Mutations in a nanobody designed against a DinB-like protein

An arginine on one helix of the target offered a positive charge amid a site built from helices and loops. The target was a DinB-like domain-containing protein from Bacteroidota, possibly a single domain of it, and the binder was a 118-residue nanobody. All structures and outcomes here were predicted by a model, and none was measured.

Target sequence: MNDVALANQPTKELFIKMVVDAWNASTNQVTKLFDELSDEQIMAEAAPGRNTGIYLLGHLTAVTDRMLPLLGLGERSYAQLDKPFLATPDKSGQEIPSVQELKQYWKEANAKLSAAIATVSPDEWLAKHTSVSAEDFAKEPHRNKLNVLMNRTNHQSTHYGQLIYLKPKN

Starting nanobody: QVQLVESGGGLVQPGGSLRLSCVASGFTSGEIVMNWFRQAPGKEREFVAGVLTEANLTYYADSVKGRFTVSRDDAKNTVYLQMNSLKPEDTGVYYCKRIYLDGGRSLWGQGTQVTVSS

In silico complex, binder last:
Amino acid sequence: MNDVALANQPTKELFIKMVVDAWNASTNQVTKLFDELSDEQIMAEAAPGRNTGIYLLGHLTAVTDRMLPLLGLGERSYAQLDKPFLATPDKSGQEIPSVQELKQYWKEANAKLSAAIATVSPDEWLAKHTSVSAEDFAKEPHRNKLNVLMNRTNHQSTHYGQLIYLKPKN
Amino acid sequence: QVQLVESGGGLVQPGGSLRLSCVASGFTSGEIVMNWFRQAPGKEREFVAGVLTEANLTYYADSVKGRFTVSRDDAKNTVYLQMNSLKPEDTGVYYCKRIYLDGGRSLWGQGTQVTVSS
């Protein structure tokens, strides 16, 4: 048994709660905003020449869906979103789902992720994520599953800040 | 620690071909998206082509479709950009970008110059 196994368990649980709560708060903000926006507003550019709301909705859905295999919690449900929303920029001529379909995918991906992350123990949160090798994790021990959730929270909140400009001040 | 190094640029006549390489060195596992961008002087950096490595899905900007091809050699940690039927508007510094799907920071190479001129 190494010295890491002696870490204070209540402190681990506190930090994990802080990260999970931040993810949930960010997700709730995004969900509320998309529920408030009309389809017309979602189809608009967040600012002139920038991404549309529908691109960002598909993008955040694809990212959320990809966390399941990264966290070792399941398989992709929406891998078809990767080409139009991860691999290609907005307005690249890709076939994309409707706003209504993407809203449904967003809700389902988040429901699946929420249920799955509720089962994760503190020790599993601090284990390496599935796309980093054991050798690299030994050198970079911060690349655990909790770090994935932190990074995705930051990423999602950045896009939330872009999305709020779809809502007119009036 | 982790570095991306582009090579293969140069001066070529219109209609010519070049093959760019992007090699990851000092590497860390977990790469997911490798993109090529280019920048002409005084202009913004623009997307050219890329690959989502997990799905082996390639994609291209409209301006290069049919002329450019992305490929890779995972054993050498290398992504390639084959550029055929080059035009003067393809002139610029070509950068590769590595995006980690664990949400970590992206990495840029230092770039390689491509000049298409008669």
């Amino acid at each position: 048994m190494n010295d890491v196994a002696l870490a204070n368990q209540p402190t681990k649980e506190l930090f994990i709660k802080m990260v999970v709560d931040a993810w949930n708060a960010s997700t709730n903000q995004v969900t509320k905003l998309f529920d408030e926006l009309s389809d017309e507003q979602i189809m608009a550019e967040a600012a002139p020449g920038r991404n549309t709301g529908i691109y960002l909705l598909g993008h955040l859905t694809a990212v959320t869906d990809r966390m399941l295999p990264l966290l070792g919690l399941g398989e992709r449900s929406y891998a078809q979103l990767d080409k139009p929303f991860l691999a290609t920029p907005d307005k690249s001529g890709q076939e994309i789902p409707s706003v209504q379909e993407l809203k449904q995918y967003w809700k389902e991906a988040n429901a699946k992720l929420s249920a799955a992350i509720a089962t994760v123990s503190p020790d599993e949160w601090l284990a390496k994520h599935t796309s980093v090798s054991a050798e690299d994790f030994a050198k970079e021990p911060h690349r655990n599953k909790l770090n994935v959730l932190m990074n995705r929270t930051n990423h999602q909140s950045t896009h939330y800040g872009q999305l709020i400009y779809l809502k007119p001040k009036n | 620690q982790v570095q991306l190094v582009e090579s293969g640029g140069g001066l070529v006549q219109p209609g010519g071909s070049l093959r760019l390489s992007c090699v990851a060195s000092g590497f860390t596992s977990g790469e997911i998206v490798m993109n090529w961008f280019r920048q002409a002087p005084g202009k913004e950096r623009e997307f050219v082509a890329g690959v989502l490595t997990e799905a082996n899905l390639t994609y291209y900007a409209d301006s290069v479709k049919g002329r450019f091809t992305v490929s890779r050699d995972d054993a050498k940690n290398t992504v390639y950009l084959q550029m055929n039927s080059l035009k003067p508007e393809d002139t610029g510094v070509y950068y590769c970008k590595r995006i980690y799907l664990d949400g970590g920071r992206s990495l840029w190479g230092q770039g390689t110059q491509v000049t298409v001129s008669s």

Numbering runs sequentially along each chain, not by an antibody scheme. The arginine, target Arg66, initially met the binder's CDR2 and CDR3 loops, while CDR1 lay near target Ser131 and Arg143. Each mutant was compared with its parent, the best design up to that point. Mutated residues always belong to the binder.

Mutant 1 had aspartate in place of Ser29 (CDR1), phenylalanine in place of Leu52 (CDR2) and glutamate in place of Asp102 (CDR3). On the target, Ser29 had hydrogen-bonded to Ser133, Asp136 and Arg143, Leu52 had rested on Asp82, and Asp102 had engaged His129, Arg143 and Asn151. The mutant showed far poorer predicted binding and could not be placed reliably. Repulsion between the new aspartate and target Asp136 may have contributed.

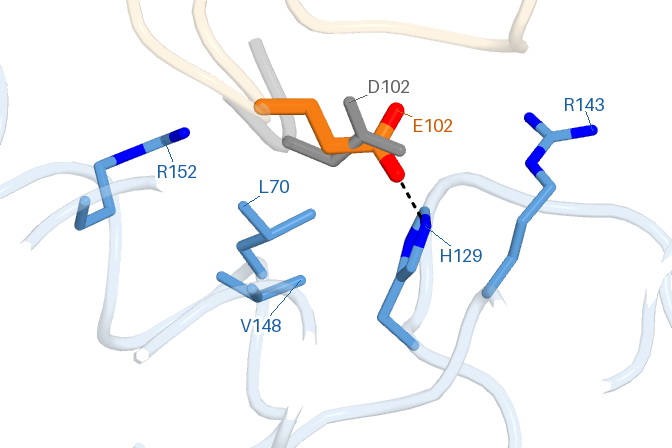
Glutamate in place of Asp102 near target His129 and Arg143, with the old side chain gray, the new one orange and target residues blue. Throughout, dashed lines are the polar contacts of just the one model drawn; the description keeps to bonds found in a majority of the models.

Mutant 2 had asparagine in place of Thr28 (CDR1), which had hydrogen-bonded to target Glu140 and Arg143, and tyrosine in place of Leu101 (CDR3), which had lain against target Arg66 and made a backbone hydrogen bond to Arg152. Carrying these, the binder formed a much weaker modelled interaction than the parent. Its position was uncertain, leaving no contacts to explain the loss.

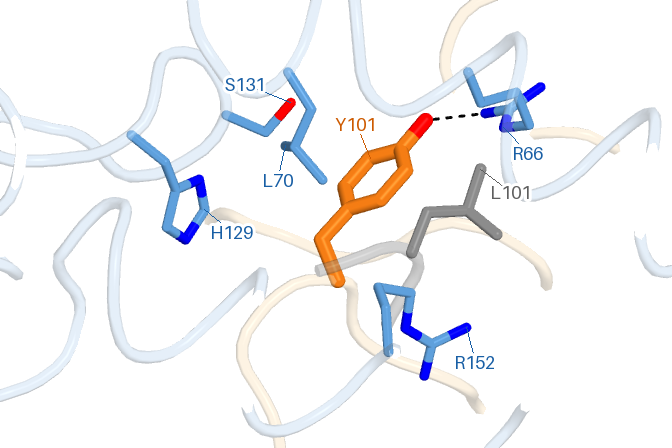
Tyrosine in place of Leu101 near target Arg66, Leu70 and Arg152.

Mutant 3 had valine in place of Met34 (CDR1), valine in place of Asp102 and phenylalanine in place of Gly104 (CDR3). Met34 had made no lasting contact, Asp102 had a salt bridge to target Arg143 among its polar bonds, and Gly104 had only grazed target Asn151. The substitutions enhanced predicted affinity, and this mutant became the parent. Val34 stayed off the interface, Val102 packed against target Leu70 and His129, and Phe104 settled among His59, Val63, Leu86, Arg152 and His155. Binder Tyr100 also gained a hydrogen bond to target Arg143. The added nonpolar burial probably outweighed the lost salt bridge, although no mutation was tested alone.

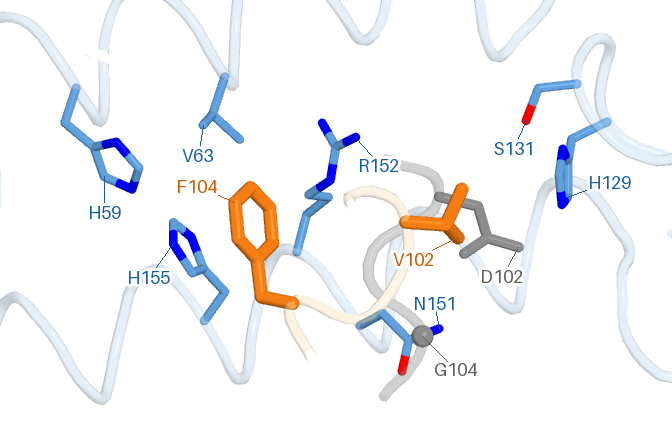
Valine in place of Asp102 and phenylalanine in place of Gly104, with target His59, Val63, His129 and His155.

Mutant 4 had asparagine in place of Ser29, still hydrogen-bonded to target Ser133, Asp136 and Arg143, and proline in place of Leu101, which by then leaned on target Leu86. In silico, affinity declined sharply, and no dependable binding mode emerged. Proline restricts the backbone and may have distorted CDR3.

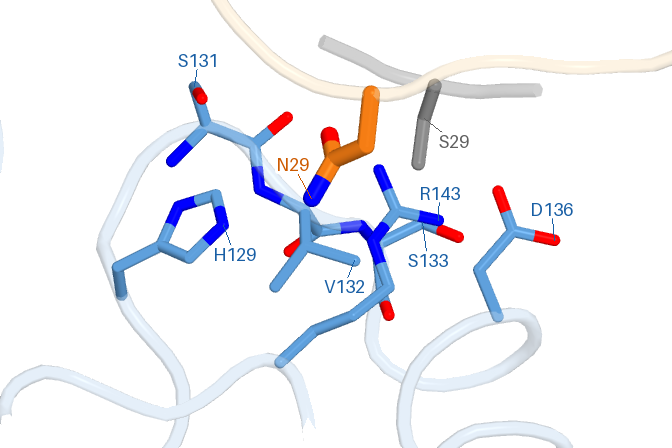
Asparagine in place of Ser29, overlaid on the parent's pose near target Ser133, Asp136 and Arg143.

Mutant 5 had proline in place of Val33 (CDR1), phenylalanine in place of Leu52 and phenylalanine in place of Tyr100 (CDR3). Val33 had brushed target Ala87, Leu52 had brushed Arg66 and Asp82, and Tyr100 had hydrogen-bonded to Arg143. The binder was predicted to underperform the parent by a wide margin. Without a trustworthy complex, the effects of proline, added bulk and the missing hydroxyl could not be separated.

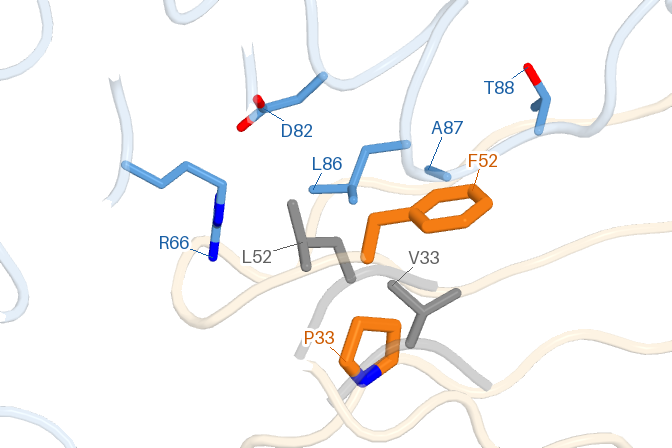
Phenylalanine in place of Leu52 and proline in place of Val33, overlaid on the parent's pose near target Arg66, Asp82 and Ala87.

Mutant 6 had arginine in place of Gly30 (CDR1), whose backbone had bonded to that of target Ser131, and arginine in place of Tyr100, the partner of target Arg143. It showed much poorer computed binding. Arg30 merely grazed target Ser131, Arg100 found no stable partner, and binder Thr28 and Ser29 lost hydrogen bonds. Positive charges may have been unwelcome near target Arg143.

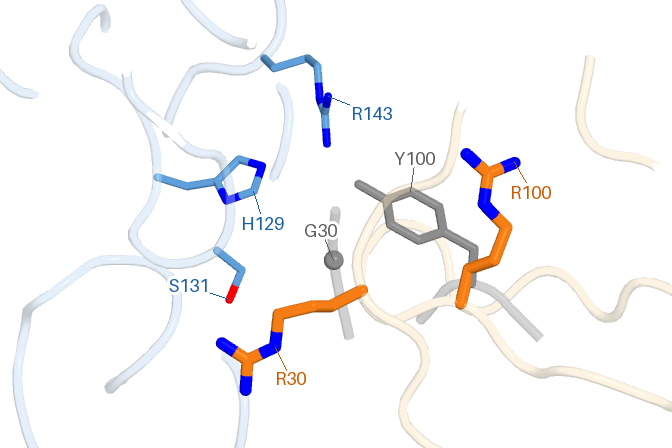
Arginine in place of both Gly30 and Tyr100, with target His129, Ser131 and Arg143.

Mutant 7 had lysine in place of Glu31 (CDR1), arginine in place of Leu52 and proline in place of Val102. Glu31 had formed a salt bridge with target Arg66 and touched Ser131, Leu52 had lightly met Arg66 and Asp82, and Val102 had covered Leu70 and His129. The modelled interaction was far weaker than the parent's, with no settled orientation. Facing target Arg66 with positive charges was a plausible cause, as was the proline.

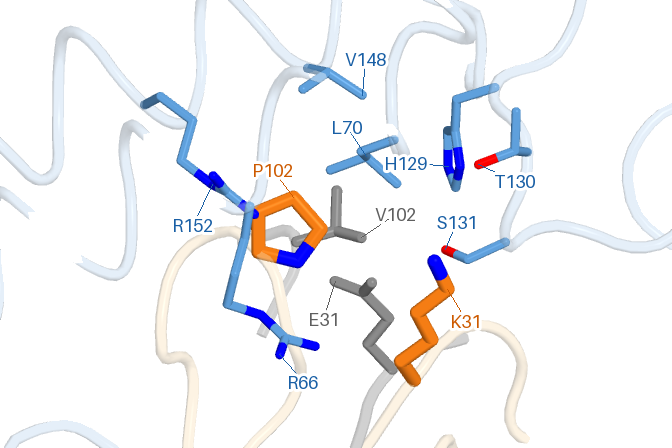
Proline in place of Val102 and lysine in place of Glu31, overlaid on the parent's pose near target Arg66, Leu70 and His129.

Mutant 8 had glutamate in place of Thr28, which had hydrogen-bonded to target Arg143, and threonine in place of Phe104, which had occupied the target pocket around Val63 and His155. These substitutions greatly reduced predicted affinity. Glu28 made no lasting contact. Thr104 touched target His155 and bonded to the Asn151 backbone but missed His59, Val63, Leu86 and Arg152, suggesting that a small polar side chain left the pocket underfilled.

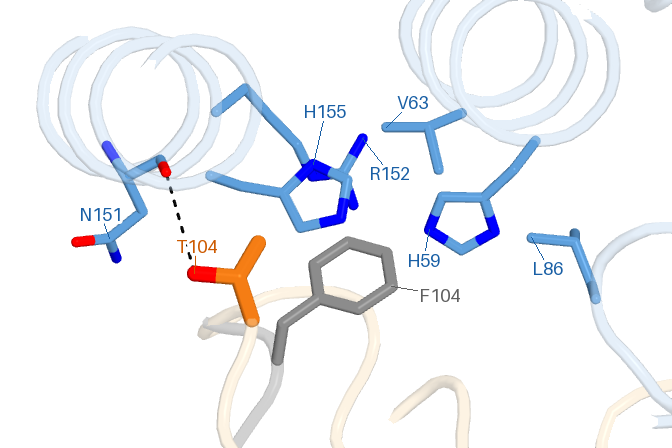
Threonine in place of Phe104 among target His59, Val63, Asn151 and His155.

Mutant 9 had phenylalanine in place of both Gly30, the backbone partner of target Ser131, and Leu52, in glancing contact with target Arg66 and Asp82. Computed affinity fell far below the parent's, and the binder could not be positioned with confidence. Either ring may have been too bulky.

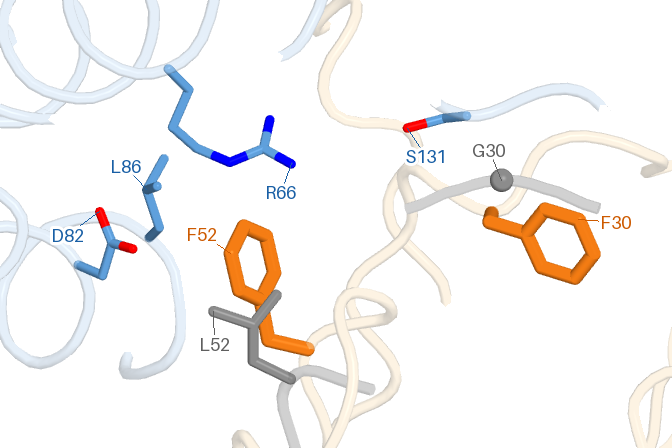
Phenylalanine in place of both Leu52 and Gly30, with target Arg66, Asp82 and Ser131.

Mutant 10 had valine in place of Asn35 (CDR1), which had just reached target Ala87, and tyrosine in place of Glu54 (CDR2), which had formed a salt bridge with target Arg66. In the model it greatly underperformed the parent. Val35 made no stable contact, while Tyr54 lay against target Arg66 and hydrogen-bonded to Asp82. These contacts apparently did not make up for the charge pair, and binder Tyr100 and Leu101 also lost contacts.

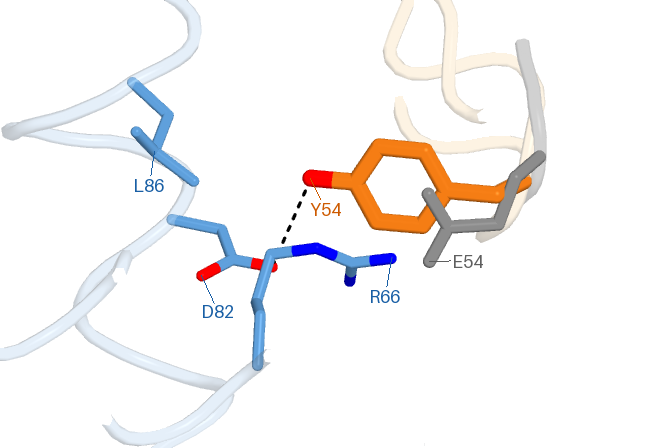
Tyrosine in place of Glu54 near target Arg66, Asp82 and Leu86.

Mutant 11 had glycine in place of Ser29 and proline in place of both Gly30 and Glu31, a stretch that had bonded to target Arg66, Ser131, Ser133, Asp136 and Arg143. Predicted binding was far poorer. The binder shifted, and of the new residues only Pro30 brushed the target, at Arg143. Removing polar side chains and backbone hydrogen-bond donors together probably released CDR1.

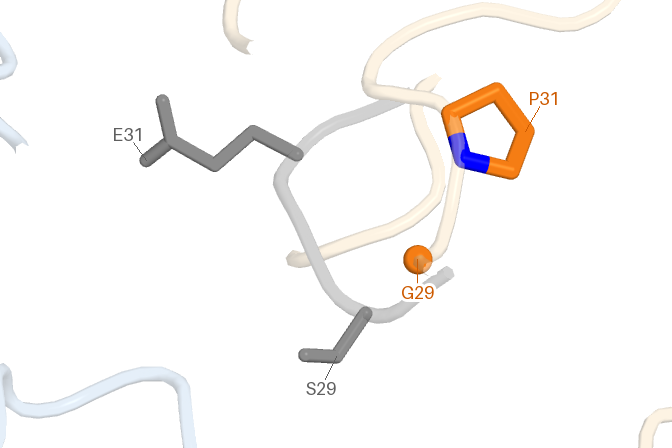
Glycine in place of Ser29 and proline in place of Glu31, with the parent overlaid on the mutant's pose and no target residue near enough to draw.

Mutant 12 had valine in place of Ala55 (CDR2), which had no lasting contact, and phenylalanine in place of Gly103 (CDR3), which had skimmed target Asn151. Carrying these, the binder formed a stronger modelled interaction and became the parent. Val55 remained off the interface, whereas Phe103 packed against target Asn147, Val148 and Asn151 and made a backbone hydrogen bond to Asn151. This added coverage probably offset hydrogen bonds lost by binder Thr28 and Ser29.

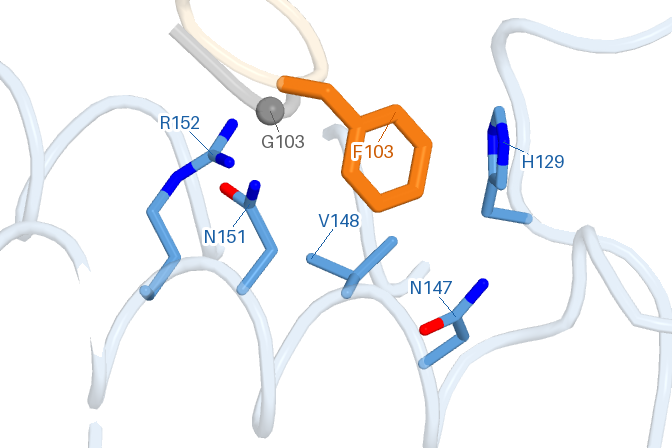
Phenylalanine in place of Gly103 beside target Asn147, Val148 and Asn151.

Mutant 13 had phenylalanine in place of Tyr59 (CDR2), which had rested on target Ala87 and Thr88, and leucine in place of Phe103, which had spanned target Asn147, Val148 and Asn151. The substitutions reduced predicted affinity. Phe59 kept the tyrosine's contacts and added target Lys83, but Leu103 retained only Asn151, so the smaller side chain may have been responsible. Binder Asn35 and Leu101 also lost contacts with target Ala87 and Leu86, respectively.

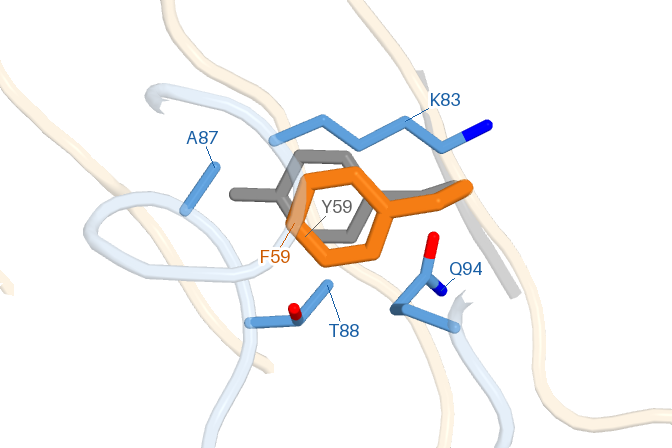
Phenylalanine in place of Tyr59 near target Lys83, Ala87 and Thr88.

Mutant 14 had aspartate in place of Glu54, a salt-bridge partner of target Arg66, and glutamate in place of Ser106 (CDR3), which had no stable contact. In silico, affinity improved, and this mutant became the parent. Asp54 kept the salt bridge and Glu106 stayed clear of the target, while binder Glu31 gained a hydrogen bond to target Ser131 and binder Leu52 packed against target Asp82. The shorter acid may have allowed a closer fit, though the contacts did not establish this.

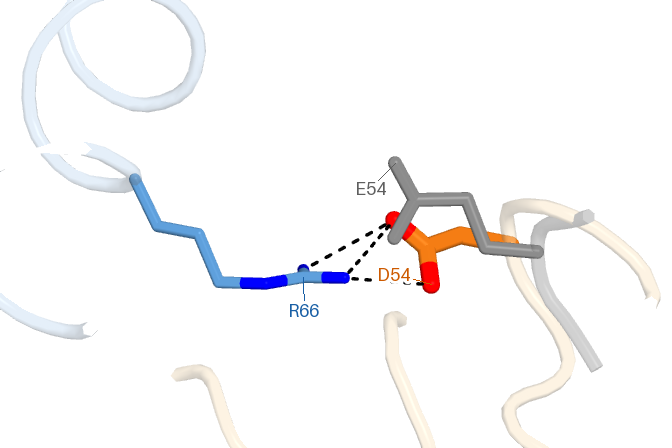
Aspartate in place of Glu54 beside target Arg66.

Mutant 15 had arginine in place of Ser29, by then only brushing target Asp136, and lysine in place of Tyr59, which had lain on target Ala87 and Thr88. It was predicted to underperform the parent greatly. Arg29 found no lasting partner, Lys59 touched target Lys83, Thr88 and Gln94 but not Ala87, and binder Val102 and Phe103 lost backbone hydrogen bonds. A flexible cation beside target Lys83 was probably a poor substitute for a ring.

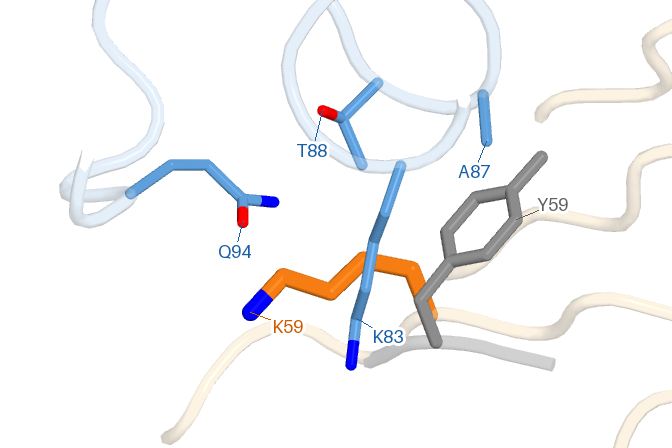
Lysine in place of Tyr59 near target Lys83, Thr88 and Gln94.

Mutant 14, which also carried the mutations of mutants 3 and 12, was the best design overall. It was predicted to bind far better than the starting nanobody, with a confidently modelled interface.

Final nanobody: QVQLVESGGGLVQPGGSLRLSCVASGFTSGEIVVNWFRQAPGKEREFVAGVLTDVNLTYYADSVKGRFTVSRDDAKNTVYLQMNSLKPEDTGVYYCKRIYLVFFRELWGQGTQVTVSS

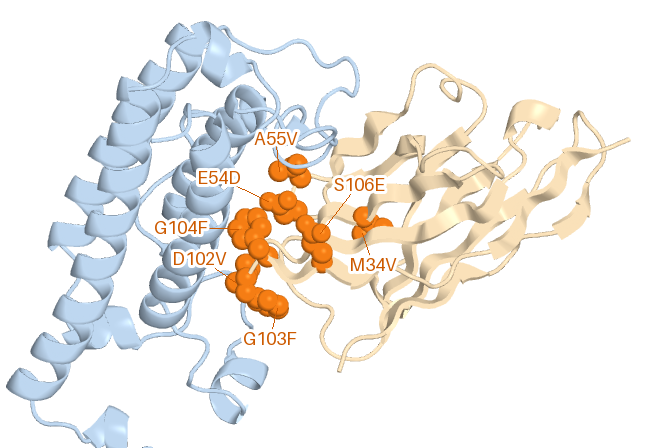
The final complex, with the target pale blue, the binder pale orange and side chains that differ from the start as orange spheres.

The predictions favored a hydrophobic CDR3. Binder Leu101 lay on target Leu86, binder Val102 on target Leu70 and His129, and a large ring at binder position 104 filled the pocket of target Val63, Leu86, Arg152 and His155. Backbone hydrogen bonds secured this loop to target Asn151 and Arg152. Phenylalanine was also favored at binder position 103, although only its backbone bond persisted in the final model. Target Arg66 was best met by acids, binder Glu31 and Asp54, and the target's Ala87 to Pro89 loop by binder Val33, Asn35 and the aromatic Phe37, Phe47 and Tyr59. Binder Leu52 and Leu57 covered target Asp82 and Lys83.

The predictions disfavored new positive charges at the interface, prolines in CDR1 or CDR3, bulky residues at binder positions 30 and 52, and smaller side chains at 103 and 104. Because every mutant combined several mutations, these preferences remain inferences.